The target is putative thioredoxin-5 from Dictyostelium discoideum: MYKEPKNESEYEAELKNAPVAVVYLTATWCGPCRAIAPVFTNISNAPENSKITFFKVDVDALKKLPVCESLQGVPTFIAYRNGEEQERFSGANKVALENMVKKLL

The starting binder is a nanobody: EVQLVESGGGLVQAGGSLRLSCAASGFTFSDYEMGWYRQAPGKQRVVVASIKADGIISYANSVKGRFTISRDNAKNTVYLQMNSLKPEDTAVYYCARLRETPEVILFSWGQGTQVTVSS

Modelled complex:
Amino acid sequence: MYKEPKNESEYEAELKNAPVAVVYLTATWCGPCRAIAPVFTNISNAPENSKITFFKVDVDALKKLPVCESLQGVPTFIAYRNGEEQERFSGANKVALENMVKKLL
Amino acid sequence: EVQLVESGGGLVQAGGSLRLSCAASGFTFSDYEMGWYRQAPGKQRVVVASIKADGIISYANSVKGRFTISRDNAKNTVYLQMNSLKPEDTAVYYCARLRETPEVILFSWGQGTQVTVSS
């Protein structure tokens, strides 16, 4: 199950309170995003991943976030520990997403 | 450094026209798809028009017949001619450099230019 913060302040507060997080940066005009979205949803609902906080962030809705302002590709996935970025990748890559999640466990 | 600088926005009466320009630098302009997107307050950013490097053009249904995208590769500039403007066209308009693959959309945005259409 993923969180979908309504604004930048809510996102930043929730990310800082998440010991481990994966952030999915997406846009409504992004075809590749639609292709990977079911994979992200299924991973977020898997019981083995329950200690990970999953975020879905629309880059146009939260466009003032520094991560959204500097972004040059969607979909992008970012792994965090205690609010600190560990790794990121861009692209609808199921294997890369699965590996990112396993590293956080 | 990729730079996209929009100009030509402003206040216009319904039924009027505006021409937006986007001056591009920092890349080989003729190799890239360029687009215009728009975002009204509280709404998501949506595509208005795009023009591929080979000249293939696409429009959102809401603007077909009223808006025209074009490019001048000699001037590194993409244009949006907006005719028969309606209040619902009010938004910040963004120039975009785009590259789409099956796996990712790579993009760069300009700063945006405000278009306001009064009734």

The site spans the target's Trp29, Cys30, Gly31 and Pro32, the Leu71 to Pro75 loop, Ser90 to Ala92, and the charged Asp60 and Lys63. In the binder's CDR3 loop, Glu103, Ile105 and Phe107 form backbone hydrogen bonds with target Ala92, Val74 and Gln72, respectively, while the framework meets target Thr28, Trp29, Asp60 and Lys63.

Numbering is sequential along each chain, not by antibody convention. Each candidate swaps binder residues in the parent, the best design so far. All structures and binding effects are model predictions, so experiments might show something different.

Binder Val104, in CDR3, rests against target Gly73 and Gly91. Does Val104→Thr reduce binding? Yes, predicted binding falls, and valine stays. Threonine only grazes these glycines and their neighbours. It resembles valine in shape, so its hydroxyl may fit less well than a methyl in this parent.

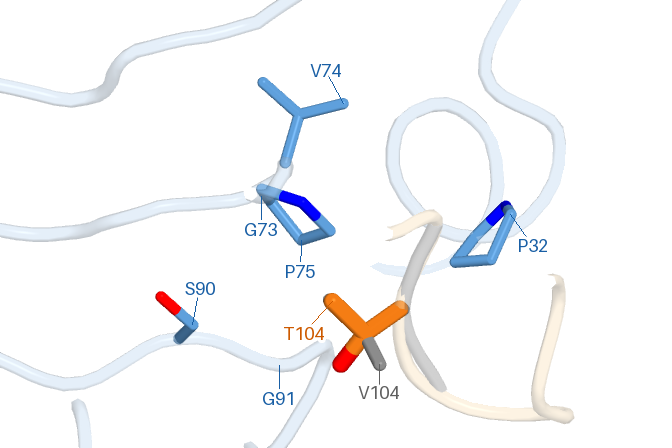
Val104→Thr, with the old side chain gray, the new one orange, and target residues, including Gly73, Ser90 and Gly91, blue. Throughout, dashed lines are the polar contacts of just the one model drawn; the discussion ignores those that don't recur across predictions.

Binder Leu106 only brushes target Gln72 and Gly73. Does Leu106→Arg improve complementarity at the interface? Yes, modelled binding improves, and the swap is carried forward. Arginine keeps those light contacts and just reaches target Ser90. This loosely engaged position may suit a polar group better than pure hydrocarbon.

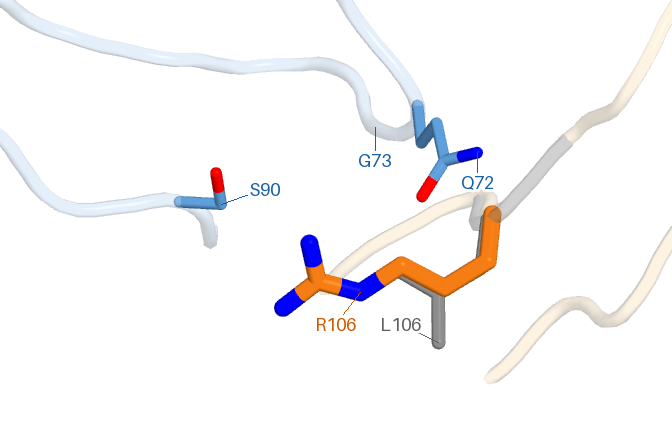
Leu106→Arg beside target Gln72, Gly73 and Ser90.

If we swap in Arg106→Gln, replacing that light touch on target Gln72, Gly73 and Ser90, does the binder hold on any differently? Not really; the prediction is about the same, and arginine stays. Glutamine no longer reaches Ser90, suggesting that neither that contact nor the positive charge is essential.

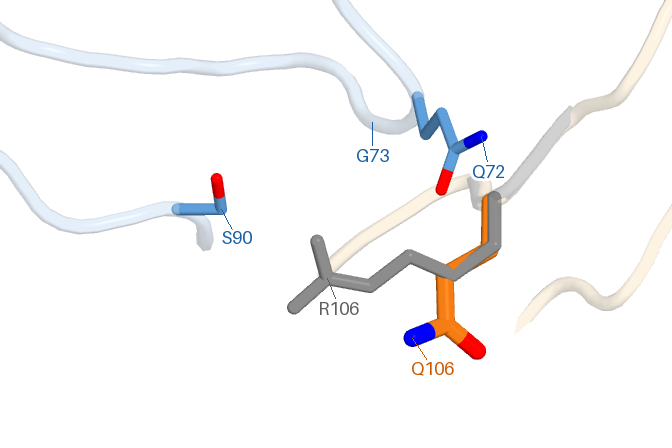
Arg106→Gln beside target Gln72, Gly73 and Ser90.

Binder Pro102 grazes target Pro32. Can you tell whether Pro102→Ala compromises binding? Predicted binding is intact, and the parent is unchanged. Alanine makes the same faint contact, so the loop apparently does not need proline's rigid ring.

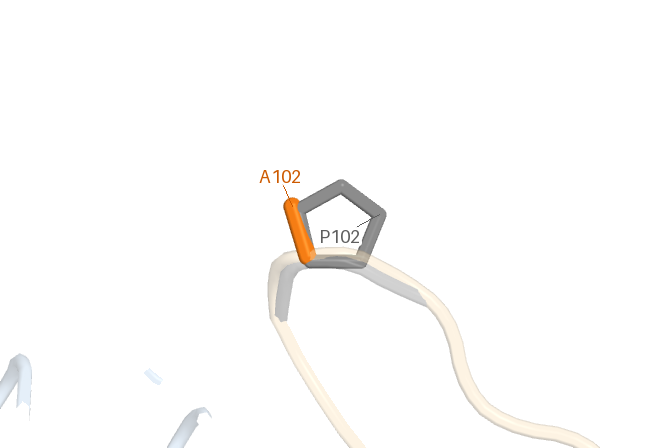
Pro102→Ala in the binder's CDR3.

Binder Ile57, in CDR2, and Arg99, in CDR3, have no stable target contact, while Glu103 bonds to the backbone of target Ala92. Do Ile57→Lys, Arg99→Thr and Glu103→Asp together reduce binding? Yes, slightly, in the model, so the parent stays. Aspartate keeps the backbone bond, and binder Arg45 gains hydrogen bonds to target Trp29 and Asp60. The contacts do not explain the dip.

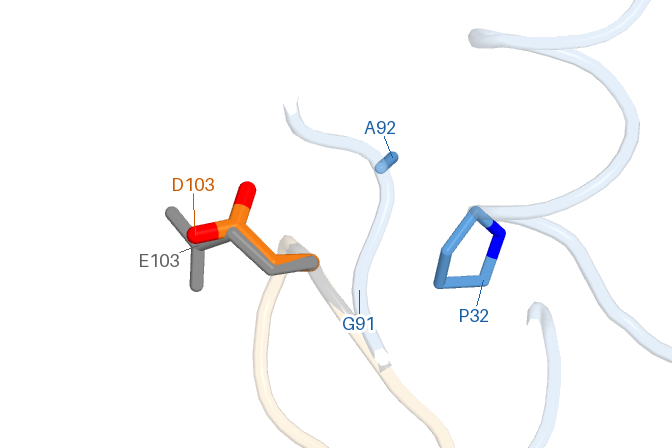
Glu103→Asp near target Pro32, Gly91 and Ala92.

Binder Glu100 skims target Gly31 and Pro32, Glu103 pairs with Ala92, and Ile105 nestles against Trp29, Cys30 and Pro32. Do Glu100→Thr, Glu103→Trp and Ile105→Tyr improve complementarity? No, computed binding worsens, and none is kept.

Threonine makes no lasting contact, tryptophan adds packing against target Ala92 and Asn93, and tyrosine retains isoleucine's partners. Elsewhere new hydrogen bonds appear, but binder Tyr37 loses target Trp29, and binder Gln39 and Arg45 give up contacts with target Asp60. The bulkier rings may shift how the nanobody sits, though no single swap can be blamed.

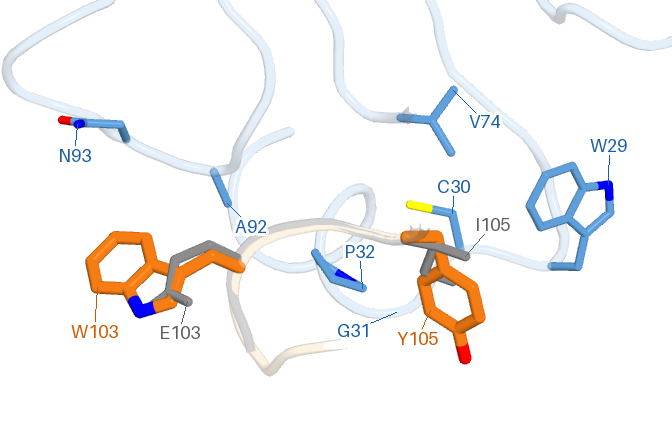
Ile105→Tyr and Glu103→Trp near target Trp29, Cys30, Pro32, Ala92 and Asn93.

If we swap in Glu100→Arg alone, where glutamate skims target Gly31 and Pro32, does the binder hold on differently? Yes, it is predicted to hold on better, and this candidate becomes the parent. Arginine finds no consistent partner, so direct contacts do not explain the gain. Replacing a negative charge with a positive one may help at longer range.

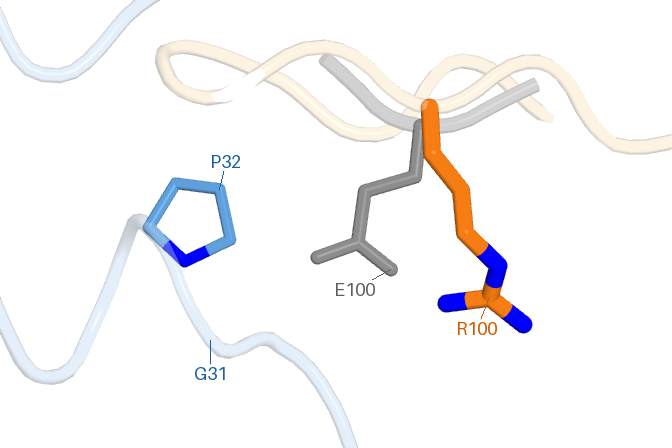
Glu100→Arg near target Gly31 and Pro32.

Binder Ile57 and Ser58 make no lasting target contact, and Pro102 brushes target Pro32. Would you say Ile57→Thr, Ser58→Lys and Pro102→Ala compromise binding? No, modelled binding is intact, and the parent stays. Both CDR2 positions remain disengaged and alanine still brushes Pro32, which probably explains the tolerance.

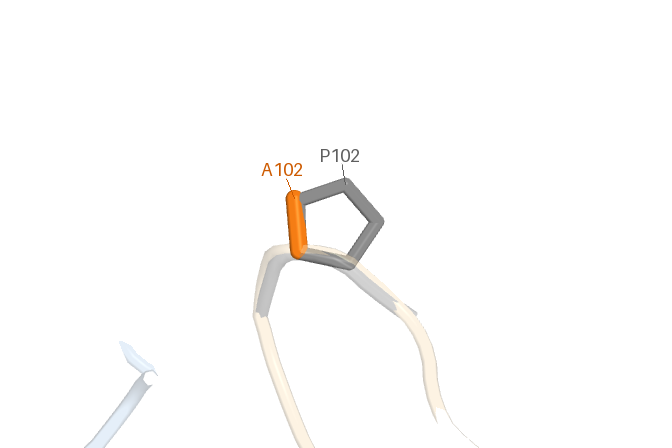
Pro102→Ala, with no target residue close enough to draw.

Binder Thr101 grazes target Pro32, and Val104 now lies against Gly73, Ser90 and Gly91. Binder Phe107 presses on target Trp29 and the stretch from Leu71 to Val74. Do Thr101→Gly, Val104→Thr and Phe107→Ser reduce binding? Yes, predicted binding drops sharply, and the candidate is discarded.

The binder can no longer be placed reliably on the target. Losing the phenyl ring is a plausible cause, since serine cannot fill its space, but glycine may also loosen the loop, and the three effects cannot be separated.

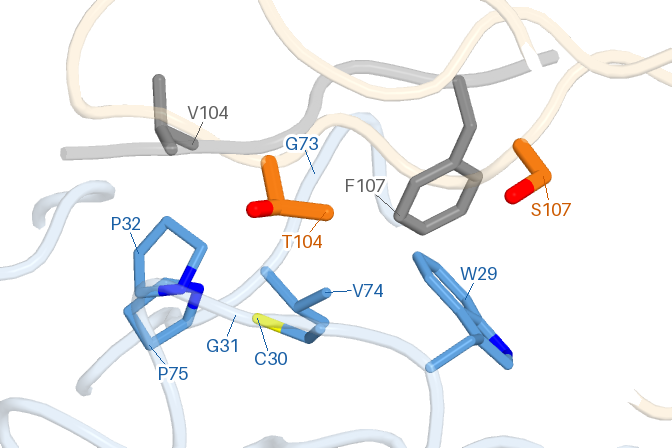
Val104→Thr and Phe107→Ser with target Trp29, Pro32, Gly73 and Val74.

Binder Ile56, in CDR2, and Arg100 lack stable target contacts, while Pro102 lightly meets target Pro32. Do Ile56→Ser, Arg100→Lys and Pro102→Ala improve complementarity? Computed binding improves slightly, and all three enter the parent. The contacts are unchanged and offer no explanation. Pro102→Ala was neutral alone, which hints at the other swaps without singling out either.

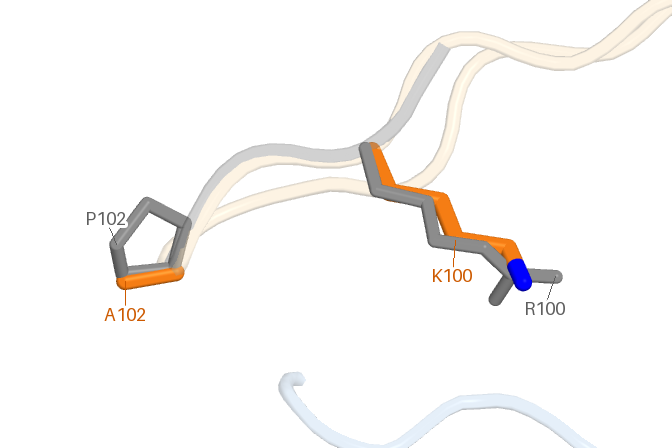
Pro102→Ala and Arg100→Lys in the binder's CDR3.

If we swap in Ser58→Thr, at a CDR2 position with no regular target partner, does the hold change? Not really; it is predicted to be much as before, and serine stays. Threonine finds no partner either, so its extra methyl probably has nothing to grip.

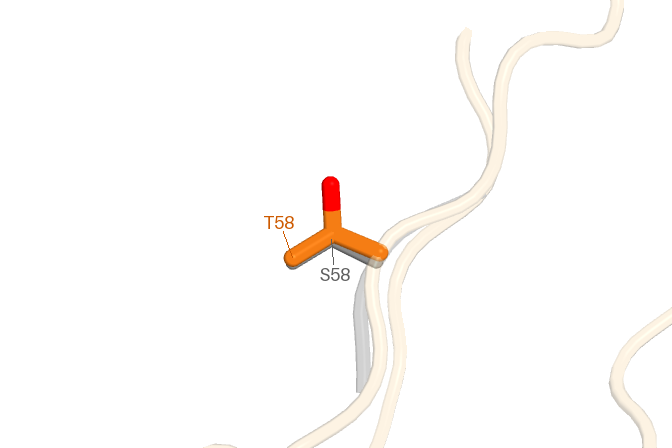
Ser58→Thr in the binder's CDR2.

Binder Ala102 just reaches target Pro32. Can you tell whether Ala102→Val compromises binding? No loss is predicted, nor any clear gain, so alanine remains. The larger valine still only grazes Pro32, suggesting there is no pocket here to fill.

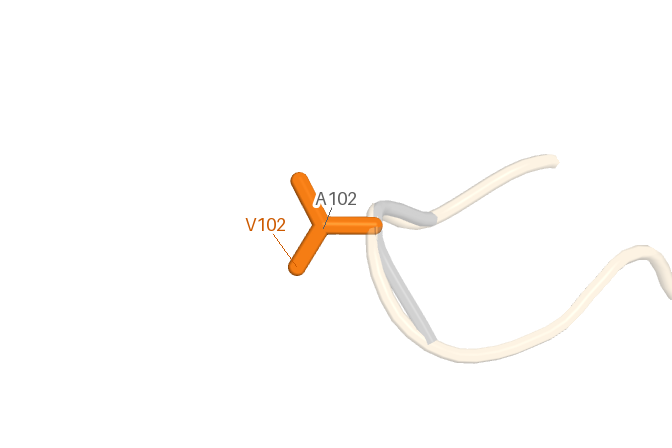
Ala102→Val in the binder's CDR3.

Binder Arg99 and Lys100 have no lasting target contacts, whereas Val104 sits against target Gly73, Ser90 and Gly91. Do Arg99→Glu, Lys100→Arg and Val104→Thr reduce binding? Yes, modelled binding falls, and the parent stays. Threonine loses Gly73 and only skims the other two. Looser packing, the charge reversal at position 99, or both could be responsible.

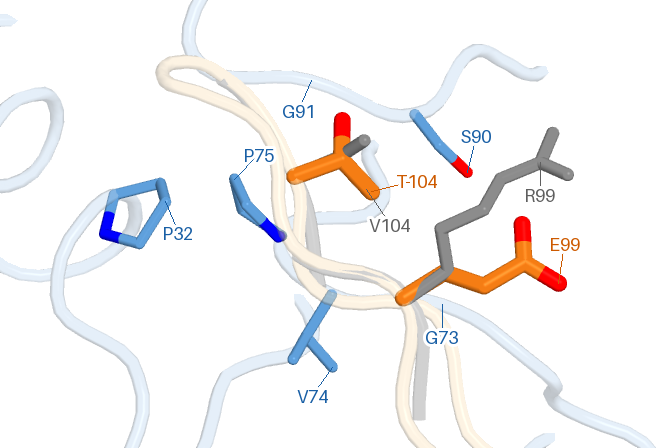
Val104→Thr and Arg99→Glu, with target residues including Gly73, Ser90 and Gly91.

Binder Ala102 brushes target Pro32, Glu103 bonds to Ala92, and Arg106 skims Gln72, Gly73 and Ser90. Do Ala102→Pro, Glu103→Asp and Arg106→Tyr improve complementarity? No, predicted binding is essentially unchanged, and none is adopted. Proline and aspartate preserve the old contacts, tyrosine misses Ser90, and binder Val104 loses its packing against target Gly91. Tyrosine's hydroxyl may supply enough polarity for position 106.

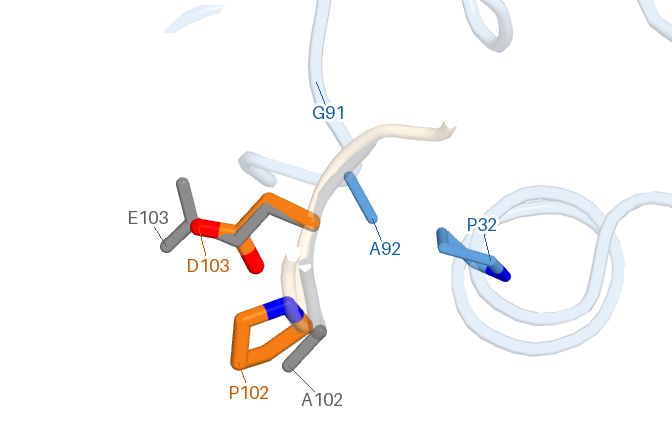
Glu103→Asp and Ala102→Pro with target Pro32, Gly91 and Ala92.

If we swap in Ala102→Pro alone, where alanine brushes target Pro32, does the binder hold on differently? Not really; the computed hold is similar, and alanine stays. Proline touches Pro32 just as lightly, further evidence that this side chain contributes little.

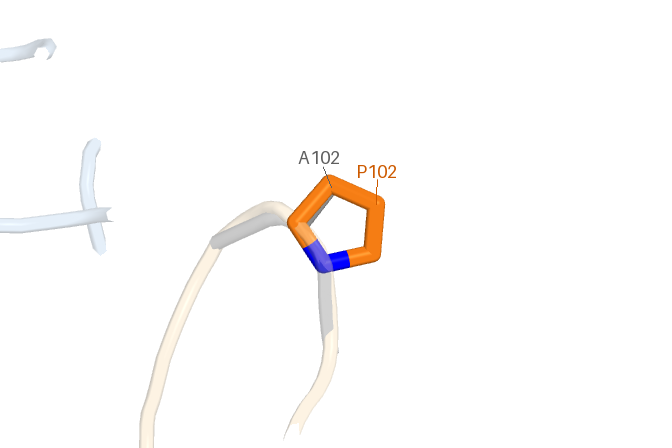
Ala102→Pro in the binder's CDR3.

Binder Glu103 pairs its backbone with that of target Ala92. Would you expect Glu103→Leu to compromise binding? In the model, binding is intact, and the parent is retained. Leucine keeps the bond and adds packing against Ala92, while binder Gln39 loses its hydrogen bond to target Lys63. The backbone seems to matter more here than the side chain.

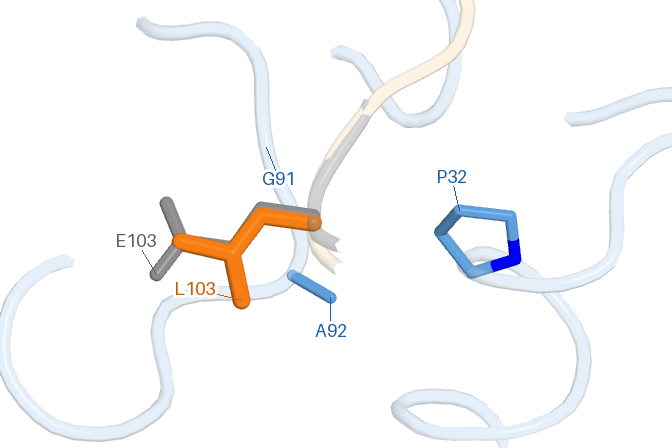
Glu103→Leu near target Pro32, Gly91 and Ala92.

In the current parent, Val104 rests against target Gly73, Ser90 and Gly91. Does Val104→Thr reduce binding in this setting? No, predicted binding holds, though valine stays. Threonine keeps packing against Ser90, and binder Gln44 gains a hydrogen bond and packing with target Thr28. These may offset the lost glycine contacts, so threonine's cost appears to depend on its surroundings.

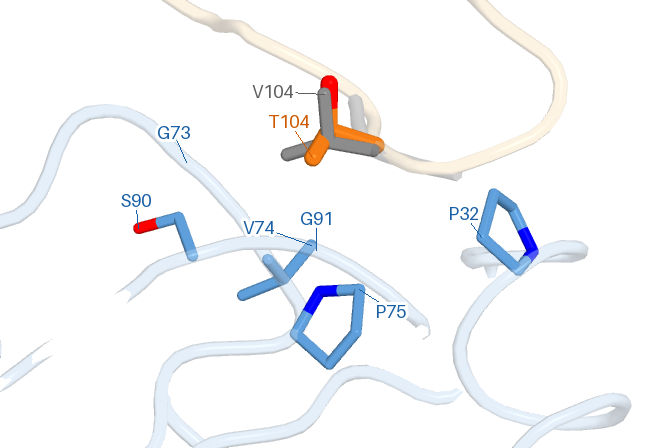
Val104→Thr beside target Gly73, Ser90 and Gly91.

Binder Thr101 makes only glancing contact with target Pro32. Does Thr101→Lys improve complementarity? No, predicted binding becomes far worse, and threonine stays. No reliable bound arrangement emerges, so there are no new contacts to interpret. The short, branched threonine may support the loop's shape, an idea consistent with the earlier collapse of the candidate carrying glycine here.

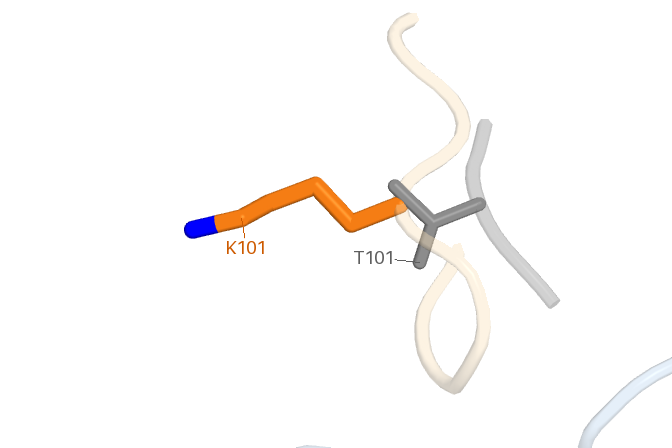
Thr101→Lys in the binder's CDR3.

The best design overall carries Ile56→Ser, Glu100→Lys, Pro102→Ala and Leu106→Arg: EVQLVESGGGLVQAGGSLRLSCAASGFTFSDYEMGWYRQAPGKQRVVVASIKADGSISYANSVKGRFTISRDNAKNTVYLQMNSLKPEDTAVYYCARLRKTAEVIRFSWGQGTQVTVSS

It is predicted to bind far better than the starting nanobody, with moderate confidence in the modelled interface.

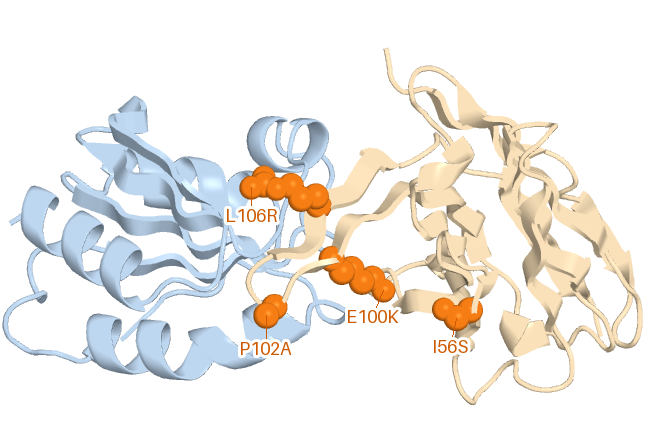
The final complex, with the target pale blue, the binder pale orange, and side chains that differ from the start as orange spheres.

Against this target, the predictions favor a CDR3 whose backbone at positions 103, 105 and 107 pairs with target Ala92, Val74 and Gln72. Hydrophobic binder residues Ile105, Phe107, Tyr37 and Trp109 gather around target Trp29, while the polar framework residues Gln39, Gln44, Arg45 and Tyr94 engage target Asp58, Asp60 and Lys63. No residue in either group is swapped alone, so their roles are largely inferred from contacts.

The predictions also favor threonine at binder position 101, valine as the safer choice at 104, lysine or arginine over glutamate at 100, and a side chain with a polar group at 106. Positions 58, 102 and 103 tolerate some variety. Avoid lysine at 101, and be wary of combinations that put large rings at both 103 and 105, remove Arg99, or strip the ring from Phe107.